The starting design was an antibody Fv directed at tRNA 2-thiouridine synthesizing protein D from Umboniibacter.

Target sequence: MKFSLLISCAPQLSEMHHNALSFAQAVLDSGHTLESVFFWGEGTSTALKTSVSPRDEHDAATLWRDIAALGGTDLNVCIASATRRGILNKSEAKRHDLPDATVASGFNIVGLGALIEAELSADRVVRF

Starting design: VH: QVQLVESGGGVVQPGGSLRLSCAASGFTFSKTIMHWVRQVPGKGLEWVAIIFSDGEQKYYADSVQGRFTISRDNSKKTLFLRMNSLRAEDTAVYYCAKNSLEKGFPDYWGQGTLVTVSS VL: DIQMTQSPSTLSASVGDRVTITCRASQGVDKYFAWYQQKPGKAPKLLIYKATSLESGVPSRFSGSGSGTEFTLTITSLQPEDFATYYCQQIANTVTFGQGTKVEIK

Binder residues are marked HC (heavy chain) or LC (light chain), and unmarked residues belong to the target. Numbering runs sequentially along each chain. All structures and effects described here come from computation and have not been checked by experiment.

The Fv sat mainly on a helical stretch from Leu112 to Glu119. HC Ile33, HC Trp47, HC Ile50 and HC Phe52 covered its hydrophobic face, while CDR-L3 made backbone hydrogen bonds to Leu112 and Gly113. HC Ser53 hydrogen-bonded to Glu119, and LC Tyr32 to Glu117. Further out, HC Asp54 formed a salt bridge with Arg127, and HC Asp62 with Arg84.

## Step 1: LC 92

LC Ala92→Ser changed a CDR-L3 residue whose backbone hydrogen-bonded to that of Leu112. The replacement was predicted to be neutral, and the starting design remained the current lead. Serine kept that bond and added a backbone bond to Gly113. Since these bonds use main-chain atoms, either small side chain probably served.

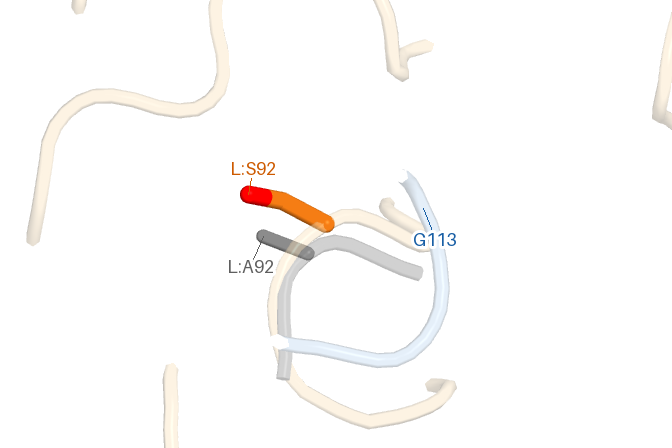
LC Ala92→Ser is shown beside Gly113, with the old side chain in gray, the new one in orange and the target in blue. In every panel, a dashed line is a polar contact in that particular model; the description keeps to bonds found in a majority of the models.

## Step 2: HC 59, HC 101 and LC 91

This step combined HC Tyr59→Gly + HC Leu101→Phe + LC Ile91→Leu. The tyrosine had rested against Cys78, Ala80 and Leu112, the leucine had grazed Leu120, and the isoleucine had both touched Gly113 and bonded to its backbone.

The variant was a poorer predicted binder and was dropped. Glycine only brushed Trp40, phenylalanine stayed marginal, and LC Leu91 retained just the backbone bond. Removing the aromatic ring from a largely hydrophobic patch is a plausible cause, though it was not tested alone.

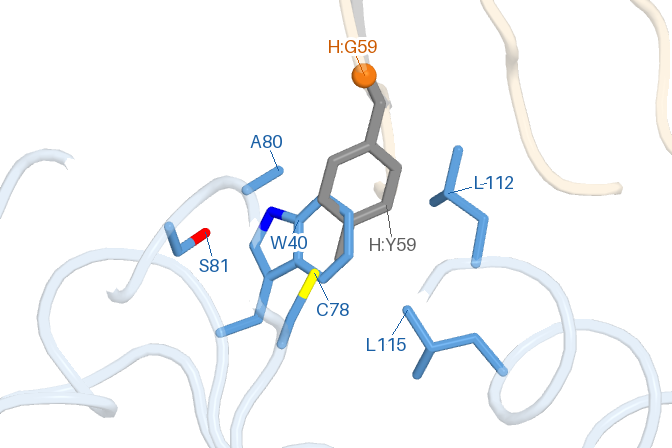
HC Tyr59→Gly is shown with Trp40, Cys78, Ala80 and Leu112.

## Step 3: HC 53, LC 94 and LC 95

In HC Ser53→Ile + LC Thr94→Pro + LC Val95→Asn, the serine had hydrogen-bonded to Glu119 through side chain and backbone, and both LC residues had been at the fringe of Leu112.

Predicted affinity decreased, so the lead stood. Isoleucine lay against Glu119 without bonding to it. The new LC residues stayed peripheral, but LC Asn93 lost its backbone bond to Leu112. Either the missing hydroxyl or a disturbed CDR-L3 could have been responsible.

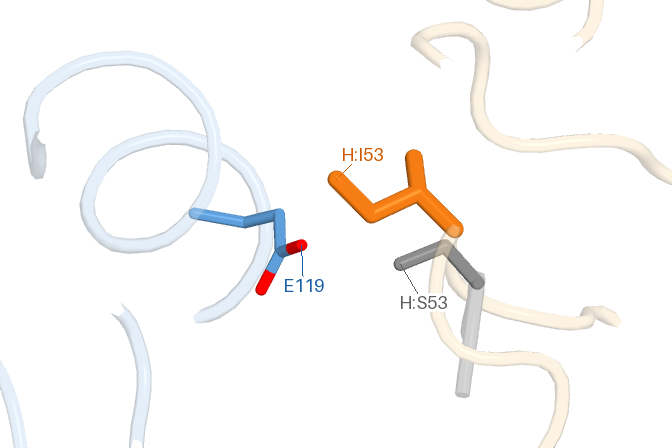
HC Ser53→Ile is shown next to Glu119.

## Step 4: HC 52, HC 102 and LC 93

Next came HC Phe52→Tyr + HC Glu102→Phe + LC Asn93→Thr. The phenylalanine had covered Leu115, Ile116 and Glu119, and the glutamate had scarcely reached Leu120. The asparagine had touched Ile79 and made a backbone bond to Leu112.

This variant underperformed badly in silico and was discarded. It could not be placed reliably on the target, leaving no contacts to interpret. A hydroxyl may be unwelcome in the hydrophobic site of HC Phe52, but the other replacements could also be at fault.

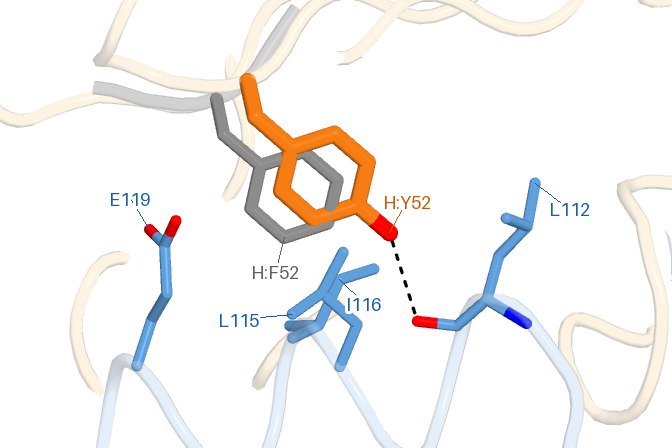
HC Phe52→Tyr is shown with Leu112, Leu115, Ile116 and Glu119.

## Step 5: LC 32

LC Tyr32→Lys replaced a CDR-L1 ring that lay against Gly113 and Glu117 and hydrogen-bonded to the latter. It was predicted to weaken binding greatly and was not kept. No dependable binding pose emerged. Although lysine might have paired with Glu117, the result suggests that nonpolar cover over the helix at Gly113 mattered more than a complementary charge.

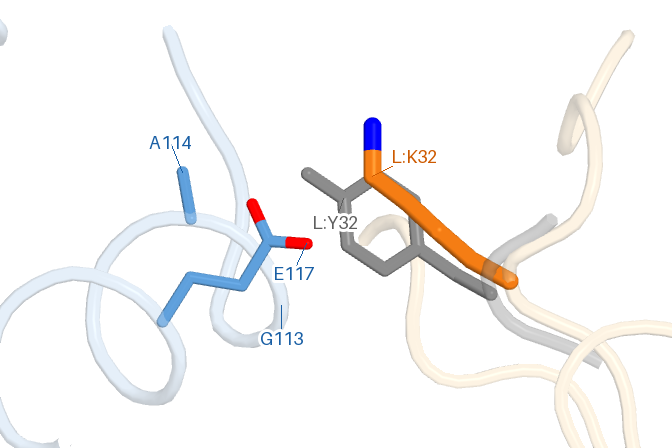
LC Tyr32→Lys, laid onto the earlier design's pose, is shown with Gly113, Ala114 and Glu117.

## Step 6: HC 53, HC 54 and HC 59

HC Ser53→Asp + HC Asp54→Tyr + HC Tyr59→Arg altered CDR-H2 residues that had supplied, respectively, hydrogen bonds to Glu119, the Arg127 salt bridge, and contact with Cys78, Ala80 and Leu112.

The combination was predicted to be strongly deleterious, and the lead was unchanged. The new aspartate put a negative charge close to Glu119. HC Tyr54 touched Leu6 and Arg127 but could not form the salt bridge, and arginine hardly engaged Cys78 or Leu112. Charge repulsion, a lost ion pair and poorer packing may all have contributed.

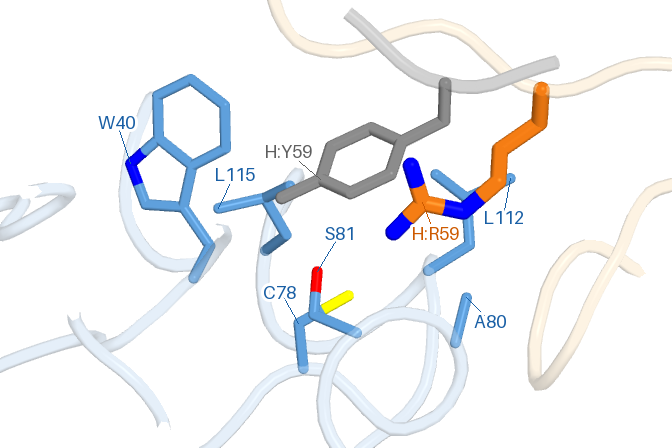
HC Tyr59→Arg is shown with Trp40, Cys78, Ala80 and Leu112.

## Step 7: HC 53

HC Ser53→Thr was a lone change to the serine that hydrogen-bonded to Glu119. Predicted affinity was essentially unchanged, and serine stayed. Threonine kept the side-chain bond, though not the backbone one. Together with the isoleucine and aspartate variants, this suggested that a small hydroxyl residue suits the position.

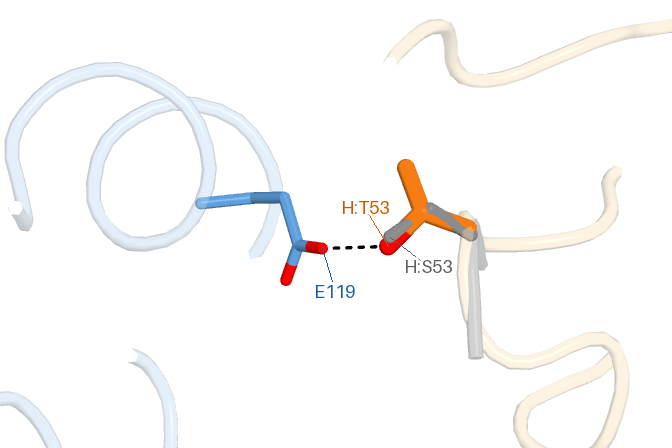
HC Ser53→Thr is shown next to Glu119.

## Step 8: HC 33

HC Ile33→Arg changed a CDR-H1 residue that had leaned on Ile116 and Glu119. The variant was a better predicted binder and became the current lead.

Arginine maintained contact with Ile116 and formed a salt bridge with Glu119. Nearby, HC Ile50 and HC Phe52 gained contact with Leu112 as HC Trp47 lost it, and HC Ser53 gave up its backbone bond. Arginine probably fitted because its aliphatic stem can lie along a hydrophobic residue while its charged tip meets an acid.

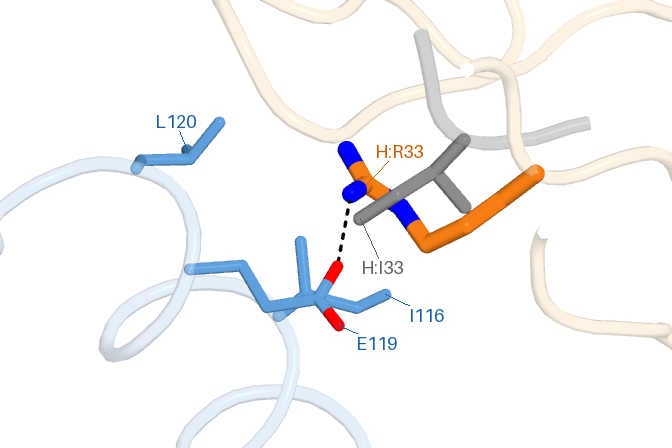
HC Ile33→Arg is shown with Ile116, Glu119 and Leu120.

## Step 9: HC 59, HC 103 and LC 93

The replacements here were HC Tyr59→Trp + HC Lys103→Arg + LC Asn93→Val. In the current lead, the tyrosine touched Cys78, Ala80, Leu112 and Leu115, the lysine skimmed Leu120, and the asparagine made a backbone bond to Leu112.

The set outperformed the lead in silico, and all three replacements were carried forward. Tryptophan lay against Cys78, Gly111 and Leu112, arginine remained marginal, and valine preserved the backbone bond. LC Tyr32 lost its hydrogen bond to Glu117. The broader ring may have filled its patch better, but its share of the gain was not isolated.

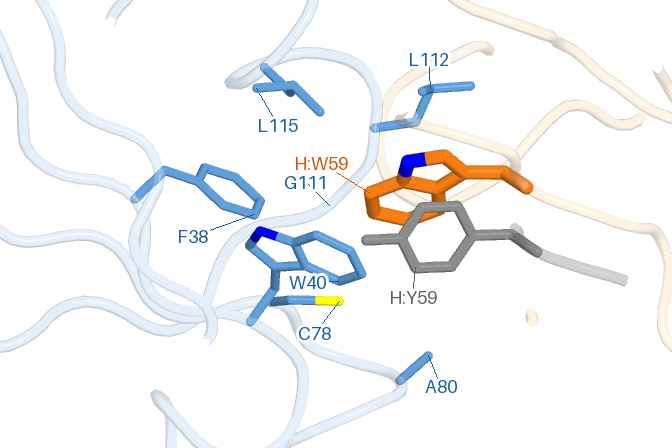
HC Tyr59→Trp is shown with Cys78, Ala80, Gly111, Leu112 and Leu115.

## Step 10: HC 101

HC Leu101→Ile affected a CDR-H3 residue only loosely in touch with Leu120. The variant performed on a par with the lead in silico and was not adopted. Isoleucine was equally peripheral, which probably explains the indifference. The hydrogen bond from LC Tyr32 to Glu117 returned without evident benefit.

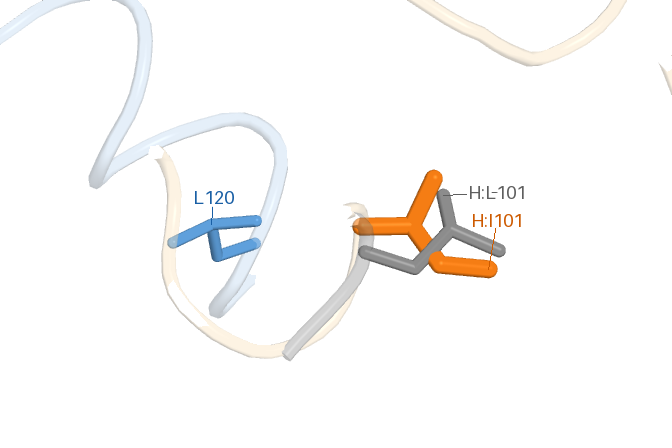
HC Leu101→Ile is shown near Leu120.

## Step 11: HC 56

HC Glu56→Asp shortened a CDR-H2 side chain that rested against Arg127. Predicted binding hardly moved, and glutamate was retained. Aspartate did form a salt bridge with Arg127, but HC Asp54 already paired with that arginine, so another acid may have had little to add.

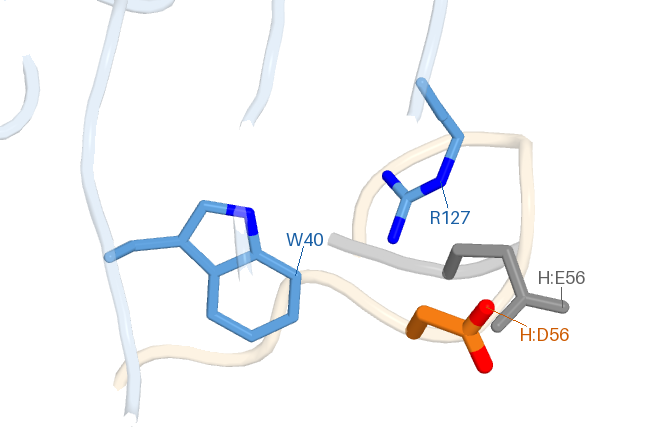
HC Glu56→Asp is shown with Trp40 and Arg127.

## Step 12: HC 33, HC 59 and LC 92

HC Arg33→His + HC Trp59→Tyr + LC Ala92→Leu changed the arginine that touched Ile116 and paired with Glu119, the tryptophan over Cys78, Gly111 and Leu112, and the alanine whose backbone bonded to Leu112 and Gly113.

Predicted affinity fell sharply, and the variant was set aside. Histidine offered a hydrogen bond to Glu119 but neither the salt bridge nor the Ile116 contact. Tyrosine touched Cys78, Ala80 and Leu112, and leucine kept the backbone bonds. Losing arginine probably contributed, given step 8, though the smaller ring or the bulkier leucine may also have had a cost.

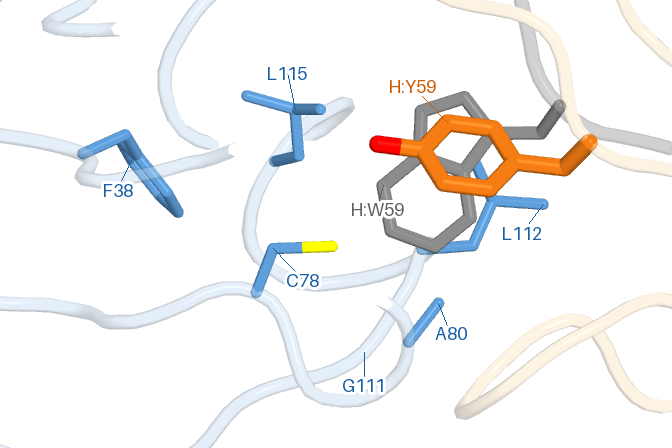
HC Trp59→Tyr is shown with Cys78, Ala80, Gly111 and Leu112.

## Step 13: HC 56

HC Glu56→Gln removed the charge from the glutamate beside Arg127. The effect was predicted to be neutral, leaving the lead in place. Glutamine made no persistent contact with the target. As neither gaining a salt bridge nor losing contact made much difference, this position appeared to contribute little.

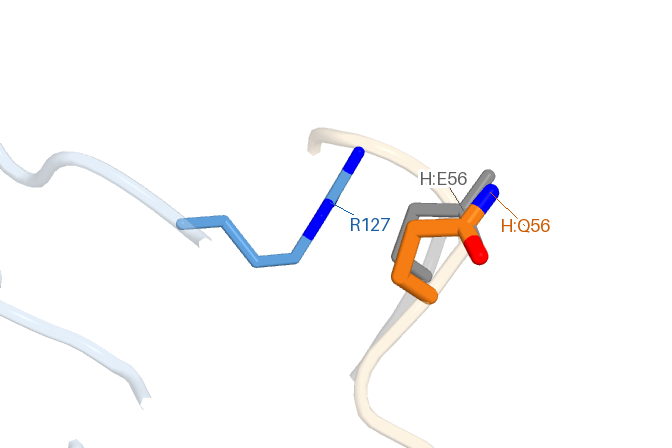
HC Glu56→Gln is shown near Arg127.

## Step 14: HC 106, LC 32 and LC 92

In HC Pro106→Ala + LC Tyr32→Leu + LC Ala92→Ser, the proline had no lasting target contact, the tyrosine by now touched only Gly113, and the alanine made backbone bonds to Leu112 and Gly113.

Together they were predicted to strengthen binding, and this variant became the current lead. Leucine lay against both Gly113 and Glu117, serine kept the backbone bonds, and HC Ala106 stayed off the target. Serine alone had been neutral earlier, so the gain may have come from leucine's nonpolar fit or an indirect effect on CDR-H3. The contacts did not settle which.

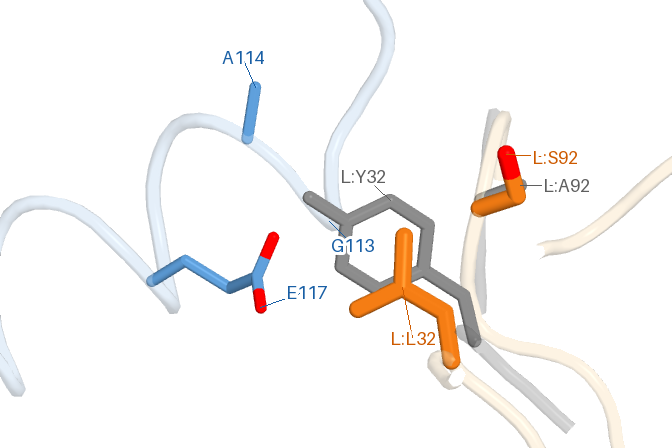
LC Ala92→Ser and LC Tyr32→Leu are shown with Gly113, Ala114 and Glu117.

## Step 15: HC 52, HC 57 and LC 27

HC Phe52→Leu + HC Gln57→Met + LC Gln27→Leu replaced the ring spanning Leu112, Leu115, Ile116 and Glu119, a glutamine touching Trp40 and Leu115, and a glutamine away from the interface.

The result was a far poorer predicted binder and was not kept. HC Leu52 reached only Leu115, and HC Trp59 shifted from Gly111 to Leu115. Methionine added contacts with Leu6 and Phe38, while LC Leu27 stayed clear of the target. The lost aromatic cover of the helix probably outweighed anything methionine gained.

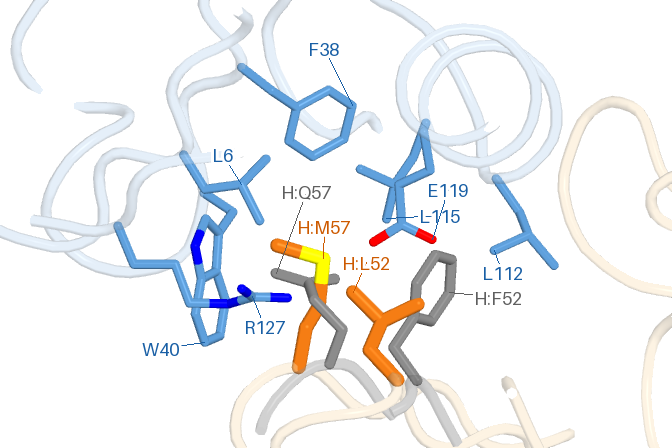
HC Gln57→Met and HC Phe52→Leu are shown with Leu6, Phe38, Trp40, Leu112, Leu115 and Glu119.

## What the predictions favor

The best design came from step 14. It was a far better predicted binder than the start, with a confidently modelled interface. It carried HC Ile33→Arg + HC Tyr59→Trp + HC Lys103→Arg + HC Pro106→Ala + LC Tyr32→Leu + LC Ala92→Ser + LC Asn93→Val.

Final design: VH: QVQLVESGGGVVQPGGSLRLSCAASGFTFSKTRMHWVRQVPGKGLEWVAIIFSDGEQKWYADSVQGRFTISRDNSKKTLFLRMNSLRAEDTAVYYCAKNSLERGFADYWGQGTLVTVSS VL: DIQMTQSPSTLSASVGDRVTITCRASQGVDKLFAWYQQKPGKAPKLLIYKATSLESGVPSRFSGSGSGTEFTLTITSLQPEDFATYYCQQISVTVTFGQGTKVEIK

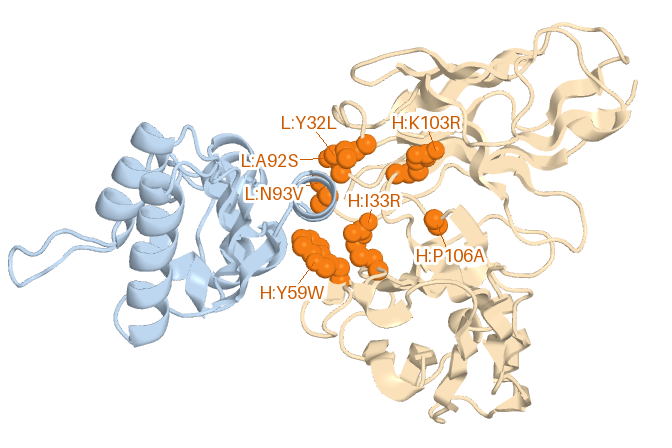
The whole final complex is shown with the target in pale blue, the binder in pale orange and the side chains that differ from the start as orange spheres.

The predictions favored hydrophobic cover of Leu112, Leu115 and Ile116, with charged partners around it. That meant phenylalanine at HC 52, supported by HC Ile50, and a large aromatic at HC 59 over Cys78 and Leu112. Glu119 was best met by arginine at HC 33, the only replacement that raised predicted affinity on its own, with serine or threonine at HC 53. HC Asp54 paired with Arg127, while HC 56 tolerated change. Leucine or tyrosine at LC 32 covered Gly113, and LC 91 to 93 held Leu112 and Gly113 through the backbone, with a small residue at LC 92.

The clearest thing to avoid was lysine at LC 32. On evidence from combined replacements only, the predictions also disfavored tyrosine or leucine at HC 52, glycine or arginine at HC 59, histidine at HC 33, isoleucine or an acid at HC 53, and loss of the acid at HC 54.